# Tuning a nanobody against a Longimonas DNA methylase

The target is a DNA methylase from Longimonas, or possibly one domain of it: MTRFPYDRNLRPLARALRKNMTKSERRLWTHLRRKQRGYTFNQQFIIGRYIVDFYARQLRLAIEVDGVTHDYEQGDGSDAERQRALEALGITMLRFSSTRIFKDLEQVLYEIDACIDGCERKRRSQ

The starting nanobody: QVQLQESGGGLVQAGGSLRLSCTASGRTLSSGAMGWFRQAPGKDREFVAAIYWSTGSTDNAGSVKGRFTISRDNAKNTVYLQMNSLKPEDTAVYYCAALEVDRSGKTLLDLYWGQGTQVTVSS

Predicted structure:
């Protein structure tokens, strides 16, 4: 029978999907991996029915890289629905175009660090 | 809808080989992953191997690494599990699974399971 909700059996199948990261995703990953920014990020993390590019569980922070092909396929409002659904779960969403990853990486990393700081303050006030 | 049909199970002596097949019918899977799981009596279902449909990249569980090989035939909508150097502890029902995702790769659409095929390895 088809099983859709999060399931530990799903994780090994989803791992095969990670081997298909884009060049921009891979470039950003080299700056997120190994707790370089103070927190562990998971690649291709499953939340509900959605796969998020990079996710820090302790911060409830999702970071996504939007490619031209990806955005083109979902330009009819379904992307906004996905974002609202994830944010309704208390997840902070931070999105960057692939162009910014290649041409503006220092500023991208600055924004990520600022967002992490904001997430830390939010956690401590709870 | 996608339906999965396994075949190739049976009884084999330790050290022998078997080849399992799993054919997908219905929609053609162009995105996602397919794989094999197994469940021995009294144990939880466990991962064996997976293949990413579009690229053919593979992943194997440590317990079967070097002995089992997953492969595919896109024209036949089929994945295979070649099982060599079989051991009695490989005895289980083997299940084919398919994980379908959308073209963006960001939304899980469905997870499909086959009915299972019995593999019995005698000592």
């Amino acid at each position: 029978m088809t099983r859709f909700p999060y399931d530990r059996n799903l994780r090994p199948l989803a791992r095969a999907l990670r081997k298909n990261m884009t060049k921009s995703e891979r470039r950003l990953w080299t700056h997120l991996r190994r707790k370089q920014r103070g927190y562990t990020f998971n690649q291709q993390f499953i939340i509900g029915r959605y796969i998020v590019d990079f996710y820090a569980r302790q911060l409830r922070l999702a970071i996504e890289v939007d490619g031209v092909t990806h955005d083109y396929e979902q330009g009819d409002g379904s992307d906004a629905e996905r974002q609202r659904a994830l944010e309704a779960l208390g997840i902070t969403m931070l999105r960057f175009s692939s162009t910014r990853i290649f041409k503006d990486l220092e500023q991208v990393l600055y924004e990520i660090d600022a967002c992490i700081d904001g997430c830390e303050r939010k956690r401590r006030s709870q | 809808q996608v339906q999965l049909q396994e075949s190739g199970g049976g009884l084999v002596q330790a050290g022998g080989s078997l080849r399992l097949s799993c054919t997908a019918s219905g929609r053609t899977l162009s995105s996602g992953a397919m794989g094999w799981f197994r469940q021995a009596p009294g144990k939880d279902r466990e991962f064996v191997a997976a293949i990413y449909w579009s690229t053919g990249s593979t992943d194997n569980a440590g317990s079967v690494k070097g002995r089992f090989t997953i492969s595919r035939d896109n024209a036949k909508n089929t994945v295979y599990l070649q099982m060599n150097s079989l051991k009695p502890e490989d005895t289980a029902v083997y299940y084919c699974a398919a994980l379908e995702v959308d073209r963006s790769g960001k939304t899980l659409l469905d997870l499909y399971w086959g009915q299972g095929t019995q593999v019995t390895v005698s000592s």

The site has two main parts. A target helix from Asn9 to Asn20 offers Leu10, Leu13 and Leu17 to the nanobody's framework and binding loops (CDRs). Nearby, CDR3 residues 106 to 108 pair their backbone with target Arg49 and Ile51. Numbering runs sequentially along each chain, not by an antibody scheme. All structures and effects on binding here are computed, not measured.

Each candidate mutates the incumbent, the best nanobody so far.

1. What do Gly32Leu, Ala50Ser, Tyr52Trp and Asp59Trp do? Gly32 and Ala50 graze the helix, Tyr52 hydrogen-bonds to target Asn20, and Asp59 pairs with target Arg15. Predicted binding is about unchanged, so the incumbent stays. Ser50 bonds to the helix backbone, while both tryptophans give up polar links and simply lean on the target. Gains and losses may cancel.

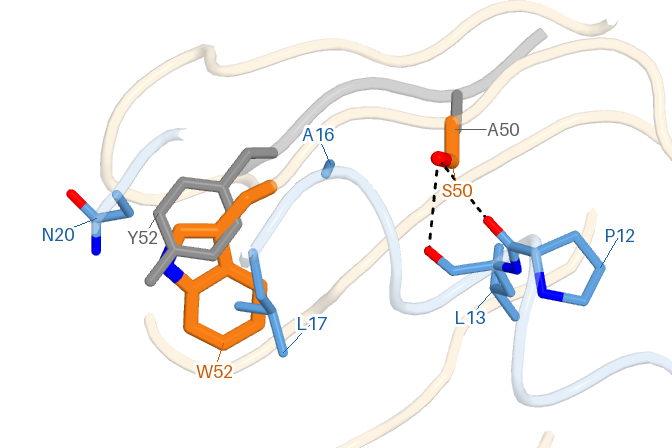
Tyr52Trp and Ala50Ser, with old side chains gray and new ones orange, beside target Pro12, Leu13, Leu17 and Asn20 in blue. Throughout, dashed lines are the polar contacts of just the one model drawn; only those that persist from model to model count as bonds in the text.

2. How about Ala33Val, Ser104Asn and Gly105Leu? The originals only brush the target's helix, His70 and Ile51, respectively. The prediction is level, and nothing is kept. Val33 settles against target Leu13, Ala16 and Leu17, and Leu105 reaches target Ser78 and Arg82, but contacts lost by binder Tyr52 and Leu108 may offset this.

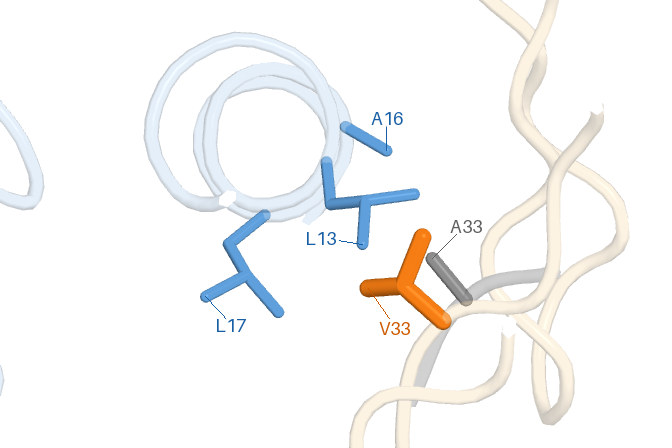
Ala33Val beside target Leu13, Ala16 and Leu17.

3. What follows from Thr58Glu, Thr107Trp and Leu111Glu? Thr58's backbone bonds to target Lys19, Thr107 rests on target Arg49 and Tyr50, and Leu111 touches target Leu10. This candidate is predicted to destabilize the complex severely. Glu58 loses its contact, Trp107 moves to target Leu17 and Ile51, and binder Leu108 loosens from target Arg49. Disturbing this stretch, and setting a charge against target Leu10, are plausible costs.

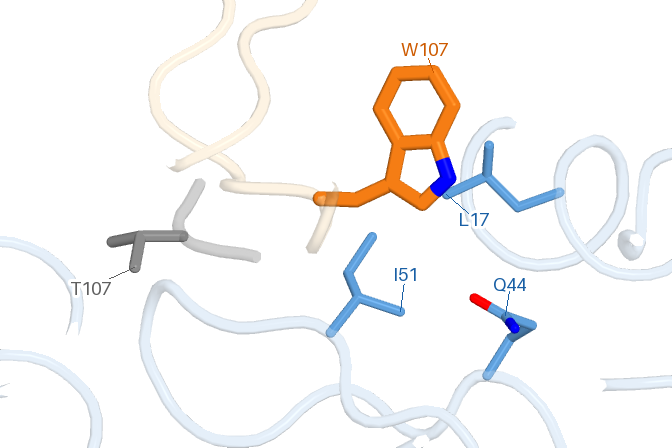
Thr107Trp near target Leu17, Gln44 and Ile51, with the old binder overlaid on the new pose.

4. Do Leu108Ile and Asp110Asn matter? Leu108 sits among target Phe4, Ile46, Arg49 and Ile51, while Asp110 skims the same Phe4. Predicted binding holds steady, and the incumbent remains. Ile108 keeps the same neighbors and backbone bonds, suggesting that either hydrophobic shape fits.

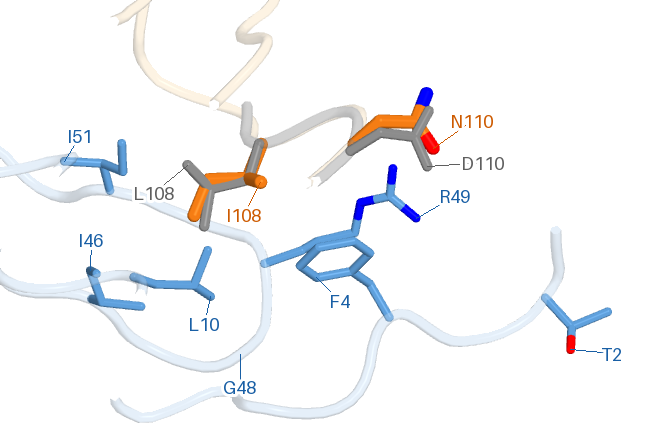
Leu108Ile and Asp110Asn with target Phe4, Ile46, Arg49 and Ile51.

5. What of Ala33Ile, Tyr52Gln and Thr55Tyr? Tyr52 covers target Ala16, Leu17 and Asn20, while the other two hardly reach the helix. The predicted result is a tie, so none is adopted. Ile33 meets target Leu13 and Leu17, and Tyr55 meets target Asn20. Gln52 retains the hydrogen bond but loses the ring's packing, perhaps an even trade overall.

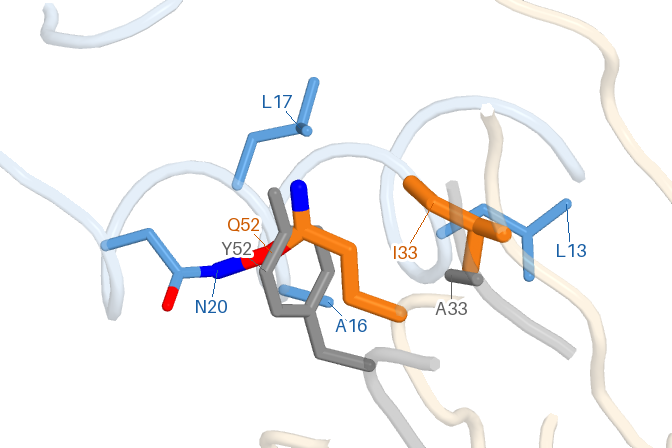
Tyr52Gln and Ala33Ile facing target Leu13, Ala16, Leu17 and Asn20.

6. How do Tyr52Ile, Gly105Leu, Lys106Val and Leu111Glu fare? Tyr52 and Leu111 contact the helix, and Gly105 lies near target Ile51. Lys106 pairs backbones with that isoleucine and forms a salt bridge with target Asp53. The candidate is a far poorer predicted binder. It cannot be placed reliably, so contacts offer no explanation, though the missing lysine charge and the recurring Glu111 are suspects.

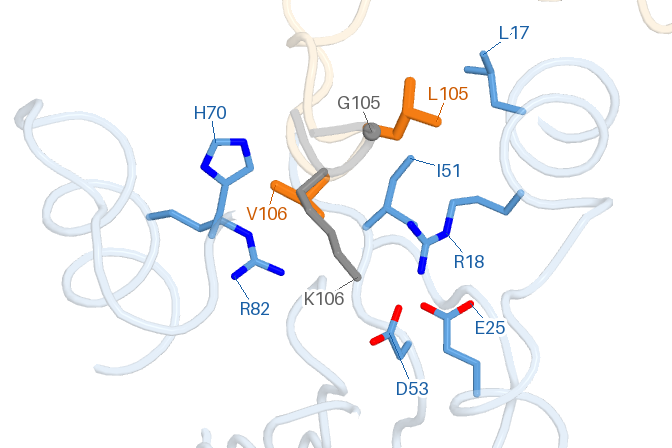
Lys106Val and Gly105Leu with target Ile51, Asp53 and Arg82.

7. What happens with Gly32Phe, Arg103Ala and Asp110Trp? Arg103 forms a salt bridge with target Glu73, while Gly32 and Asp110 are peripheral. The set is predicted to impair binding. Neither new ring finds a firm seat, the bridge disappears, and the framework leaves target Asn9. New contacts with target Leu17 apparently fail to compensate.

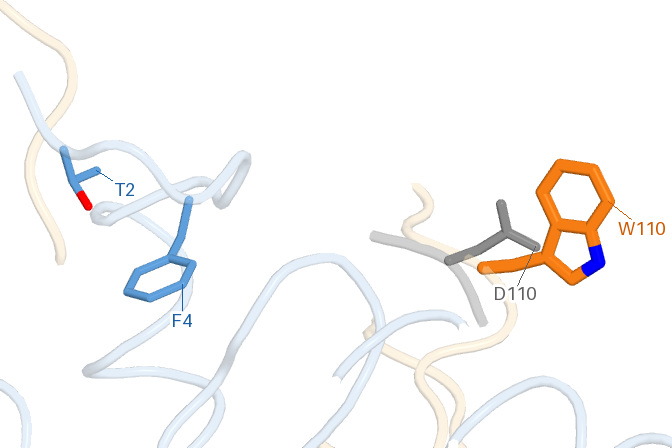
Asp110Trp with target Thr2 and Phe4.

8. Where do Thr55Asp and Thr107Pro lead? Thr55 grazes target Asn20, and Thr107 lies against target Arg49 and Tyr50. The pair is predicted to diminish binding sharply, and no dependable arrangement emerges. Proline restricts the backbone and could distort CDR3's pairing, although Asp55 may contribute.

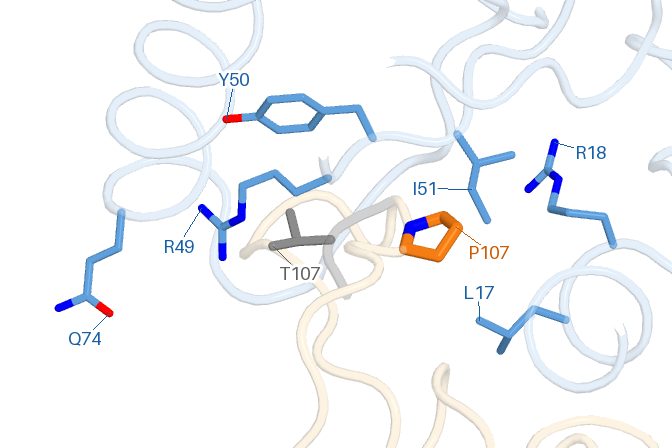
Thr107Pro with target Arg49, Tyr50 and Ile51.

9. What is the effect of Leu99Arg, Ser104Arg, Leu108Ile and Tyr112Arg? Leu99 nestles against target Leu10, Leu13 and Ala14, Leu108 fills the patch around target Ile46, and the others contribute little contact. The candidate is a poorer predicted binder. Arg104 pairs with target Asp79, but Arg99 scarcely engages, the nanobody shifts, and CDR2 loses links to target Lys19 and Asn20. Since Ile108 is tolerated in candidate 4, a charge at hydrophobic position 99 seems a likelier cause.

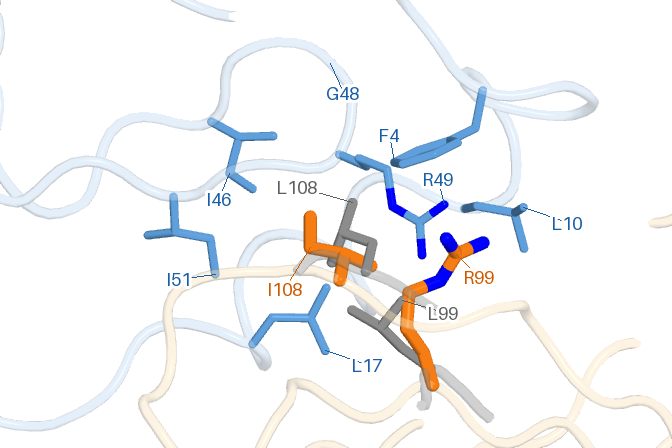
Leu108Ile and Leu99Arg with target Phe4, Leu10, Arg49 and Ile51.

10. What comes of Tyr52Leu and Thr58Ile? Tyr52 hydrogen-bonds to target Asn20, and Thr58's backbone to target Lys19. The pair is predicted to improve binding, and this becomes the incumbent. Both bonds vanish, yet Leu52 still covers target Ala16, Leu17 and Asn20, while Ile58 makes only glancing contact. Leucine may suit this largely nonpolar surface, but the contacts do not really explain the gain.

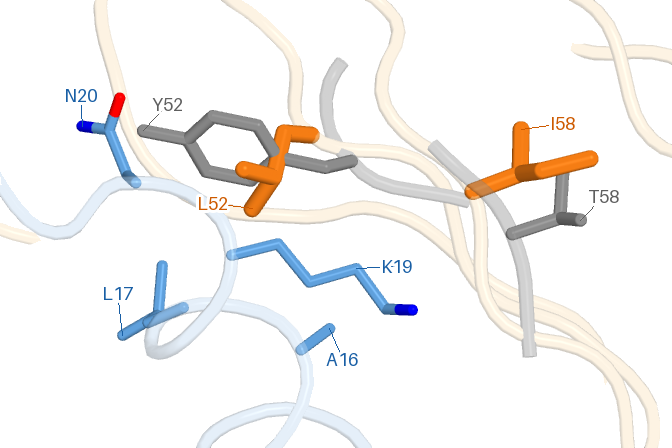
Tyr52Leu and Thr58Ile beside target Ala16, Leu17, Lys19 and Asn20.

11. How does the complex respond to Gly32Pro, Thr55Ser, Leu108Arg and Leu111Ile? Gly32 and Thr55 skim the helix, Leu108 lies against target Ile46, Arg49 and Ile51, and Leu111 now touches target Asp7. The mutations are predicted to destabilize the complex greatly, leaving no trustworthy model of the contacts. Arg108 would put a positive charge into a greasy patch beside another arginine, a likely liability.

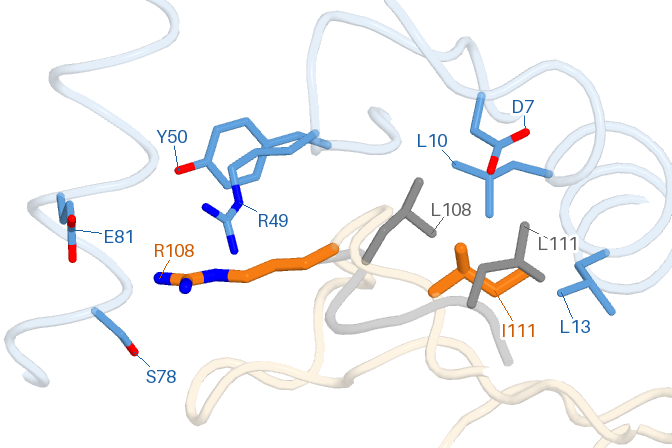
Leu108Arg and Leu111Ile with target Asp7, Leu10, Arg49 and Tyr50.

12. What about Gly32Leu and Ala97Val? These small residues just reach target Leu17 and Leu13, respectively. Enlarging them is predicted to diminish binding. Val97 presses on target Leu13, but Leu32 finds no lasting partner, and binder Leu99 and Leu111 lose target Ala14 and Asp7. The added bulk may displace useful neighbors.

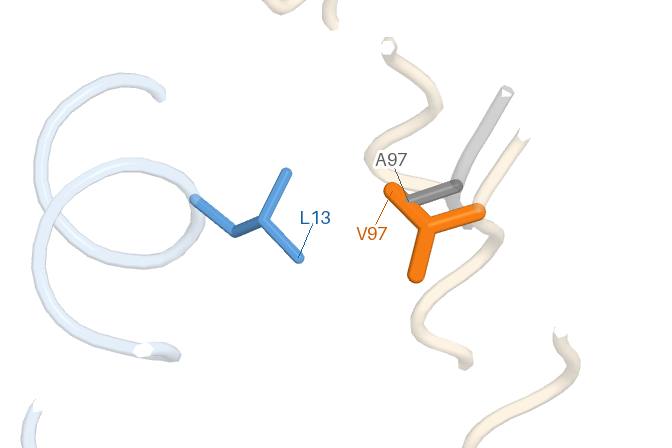
Ala97Val next to target Leu13.

13. What do Ala33Ile, Gly105Leu, Leu108Ile and Leu109Trp do together? Only Leu108 is well engaged, with target Ile46, Arg49 and Ile51. This candidate is a better predicted binder and takes over as incumbent. Ile33 covers target Leu13 and Leu17, Leu105 joins it on the latter, and Ile108 adds target Phe4, while Trp109 stays peripheral. Broader hydrophobic coverage probably helps, but the first three mutations each appear in earlier ties, so none earns sole credit.

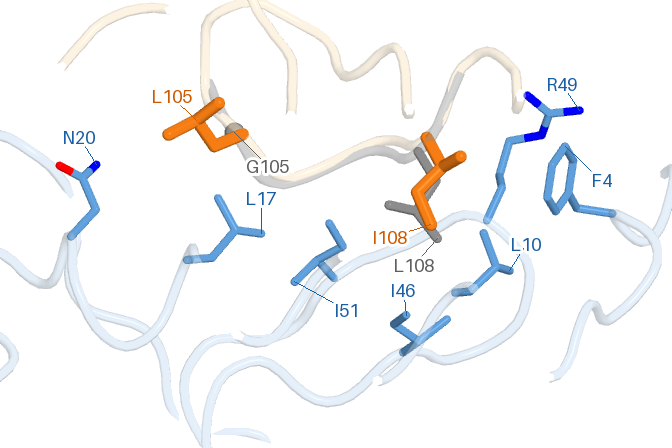
Leu108Ile and Gly105Leu with target Phe4, Leu17, Ile46 and Ile51.

14. How do Met34Val, Ser57Asn and Leu111Tyr play out? Met34 grazes target Leu13, Ser57 rests on target Lys19, and Leu111 touches target Asp7 and Leu10. The trio is predicted to boost binding and is carried forward. Tyr111 extends its reach to target Phe4 and Pro5, Asn57 bonds to the backbone of target Lys19, and binder Asp59 gains a salt bridge with target Arg18. Both the wider ring and the polar links could contribute.

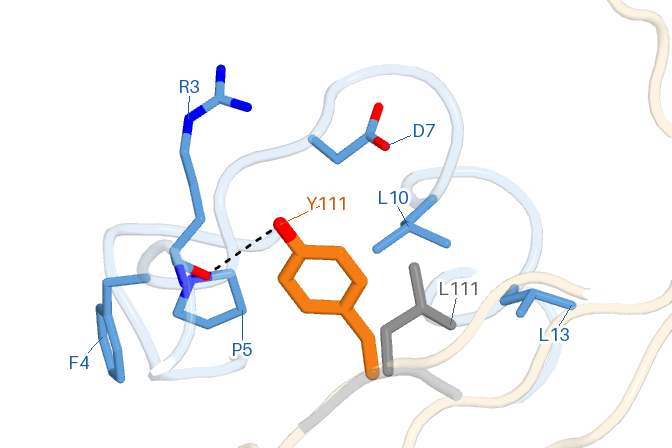
Leu111Tyr beside target Phe4, Pro5, Asp7 and Leu10.

15. What results from Leu99Asn, Ile108Met, Asp110Leu and Tyr111Asn? Leu99 sits on the helix, Ile108 by target Ile46 and Ile51, and Tyr111 around target Pro5, while Asp110 has no regular partner. The combination is predicted to impair binding drastically, and its placement is uncertain. Small, polar asparagines at 99 and 111 probably sacrifice much of the hydrophobic contact.

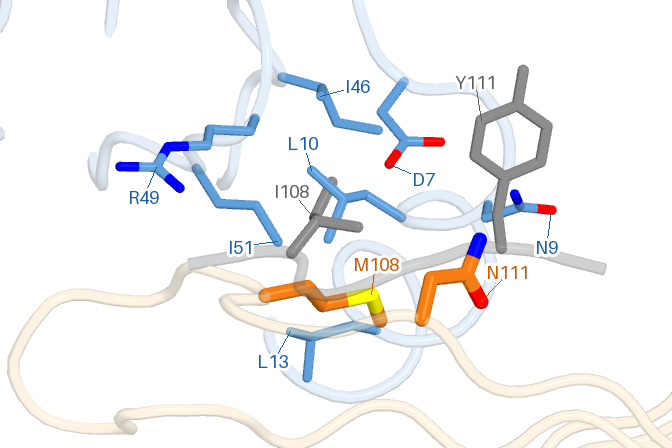
Ile108Met and Tyr111Asn with target Asp7, Leu10, Ile46 and Ile51.

16. What changes with Ser31Asn, Leu52Asn, Asn57Ser and Tyr111Leu? Ser31 is unengaged, Leu52 covers target Ala16, Leu17 and Asn20, Asn57 bonds to target Lys19, and Tyr111 spans target Phe4, Pro5, Asp7 and Leu10. The candidate is a poorer predicted binder. Asn52 and Ser57 merely brush the helix, Leu111 misses target Phe4 and Pro5, and the bridge to target Arg18 breaks. The cost is probably shared.

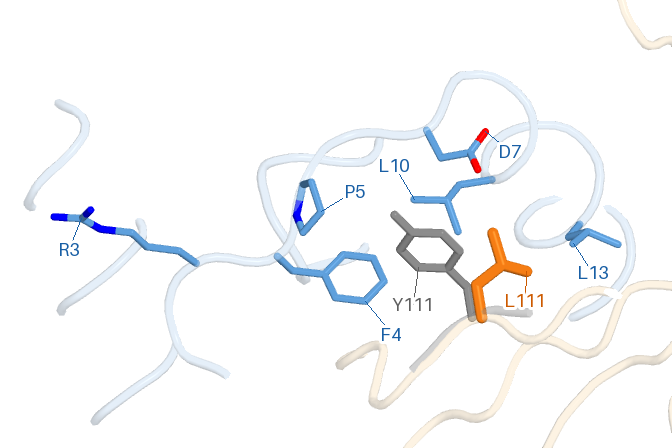
Tyr111Leu beside target Phe4, Pro5, Asp7 and Leu10.

The best design is candidate 14, a far better predicted binder than the starting nanobody. It carries Ala33Ile, Met34Val, Tyr52Leu, Ser57Asn, Thr58Ile, Gly105Leu, Leu108Ile, Leu109Trp and Leu111Tyr.

Its sequence: QVQLQESGGGLVQAGGSLRLSCTASGRTLSSGIVGWFRQAPGKDREFVAAILWSTGNIDNAGSVKGRFTISRDNAKNTVYLQMNSLKPEDTAVYYCAALEVDRSLKTIWDYYWGQGTQVTVSS

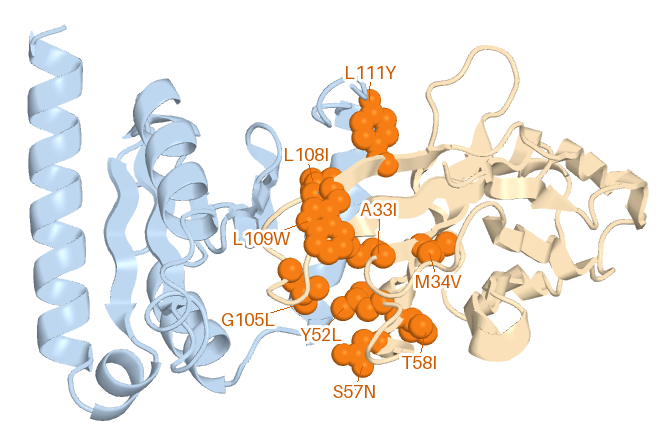
The final complex, with the target pale blue, the binder pale orange and the mutated side chains as orange spheres.

The predictions favor a hydrophobic cover for the target's Leu10, Leu13 and Leu17, supplied by binder Ile33, Leu52, Leu99 and Leu105 with framework Phe37 and Trp113. They also favor intact backbone pairing in CDR3, with Lys106 facing target Asp53 and Glu64, threonine at 107, and leucine or isoleucine at 108. Tyrosine at 111 spreads over target Phe4 and Pro5, while binder Asn57 and Asp59 provide polar links to target Lys19 and Arg18.

The predictions disfavor candidates with charged residues at binder positions 99, 108 or 111, asparagine at 52, 99 or 111, valine at 106, or proline or tryptophan at 107. Because these mutations all arrive in groups, each preference is an inference. The broad pattern is to preserve the backbone pairing, meet nonpolar surface with nonpolar side chains, and keep charges where they have partners.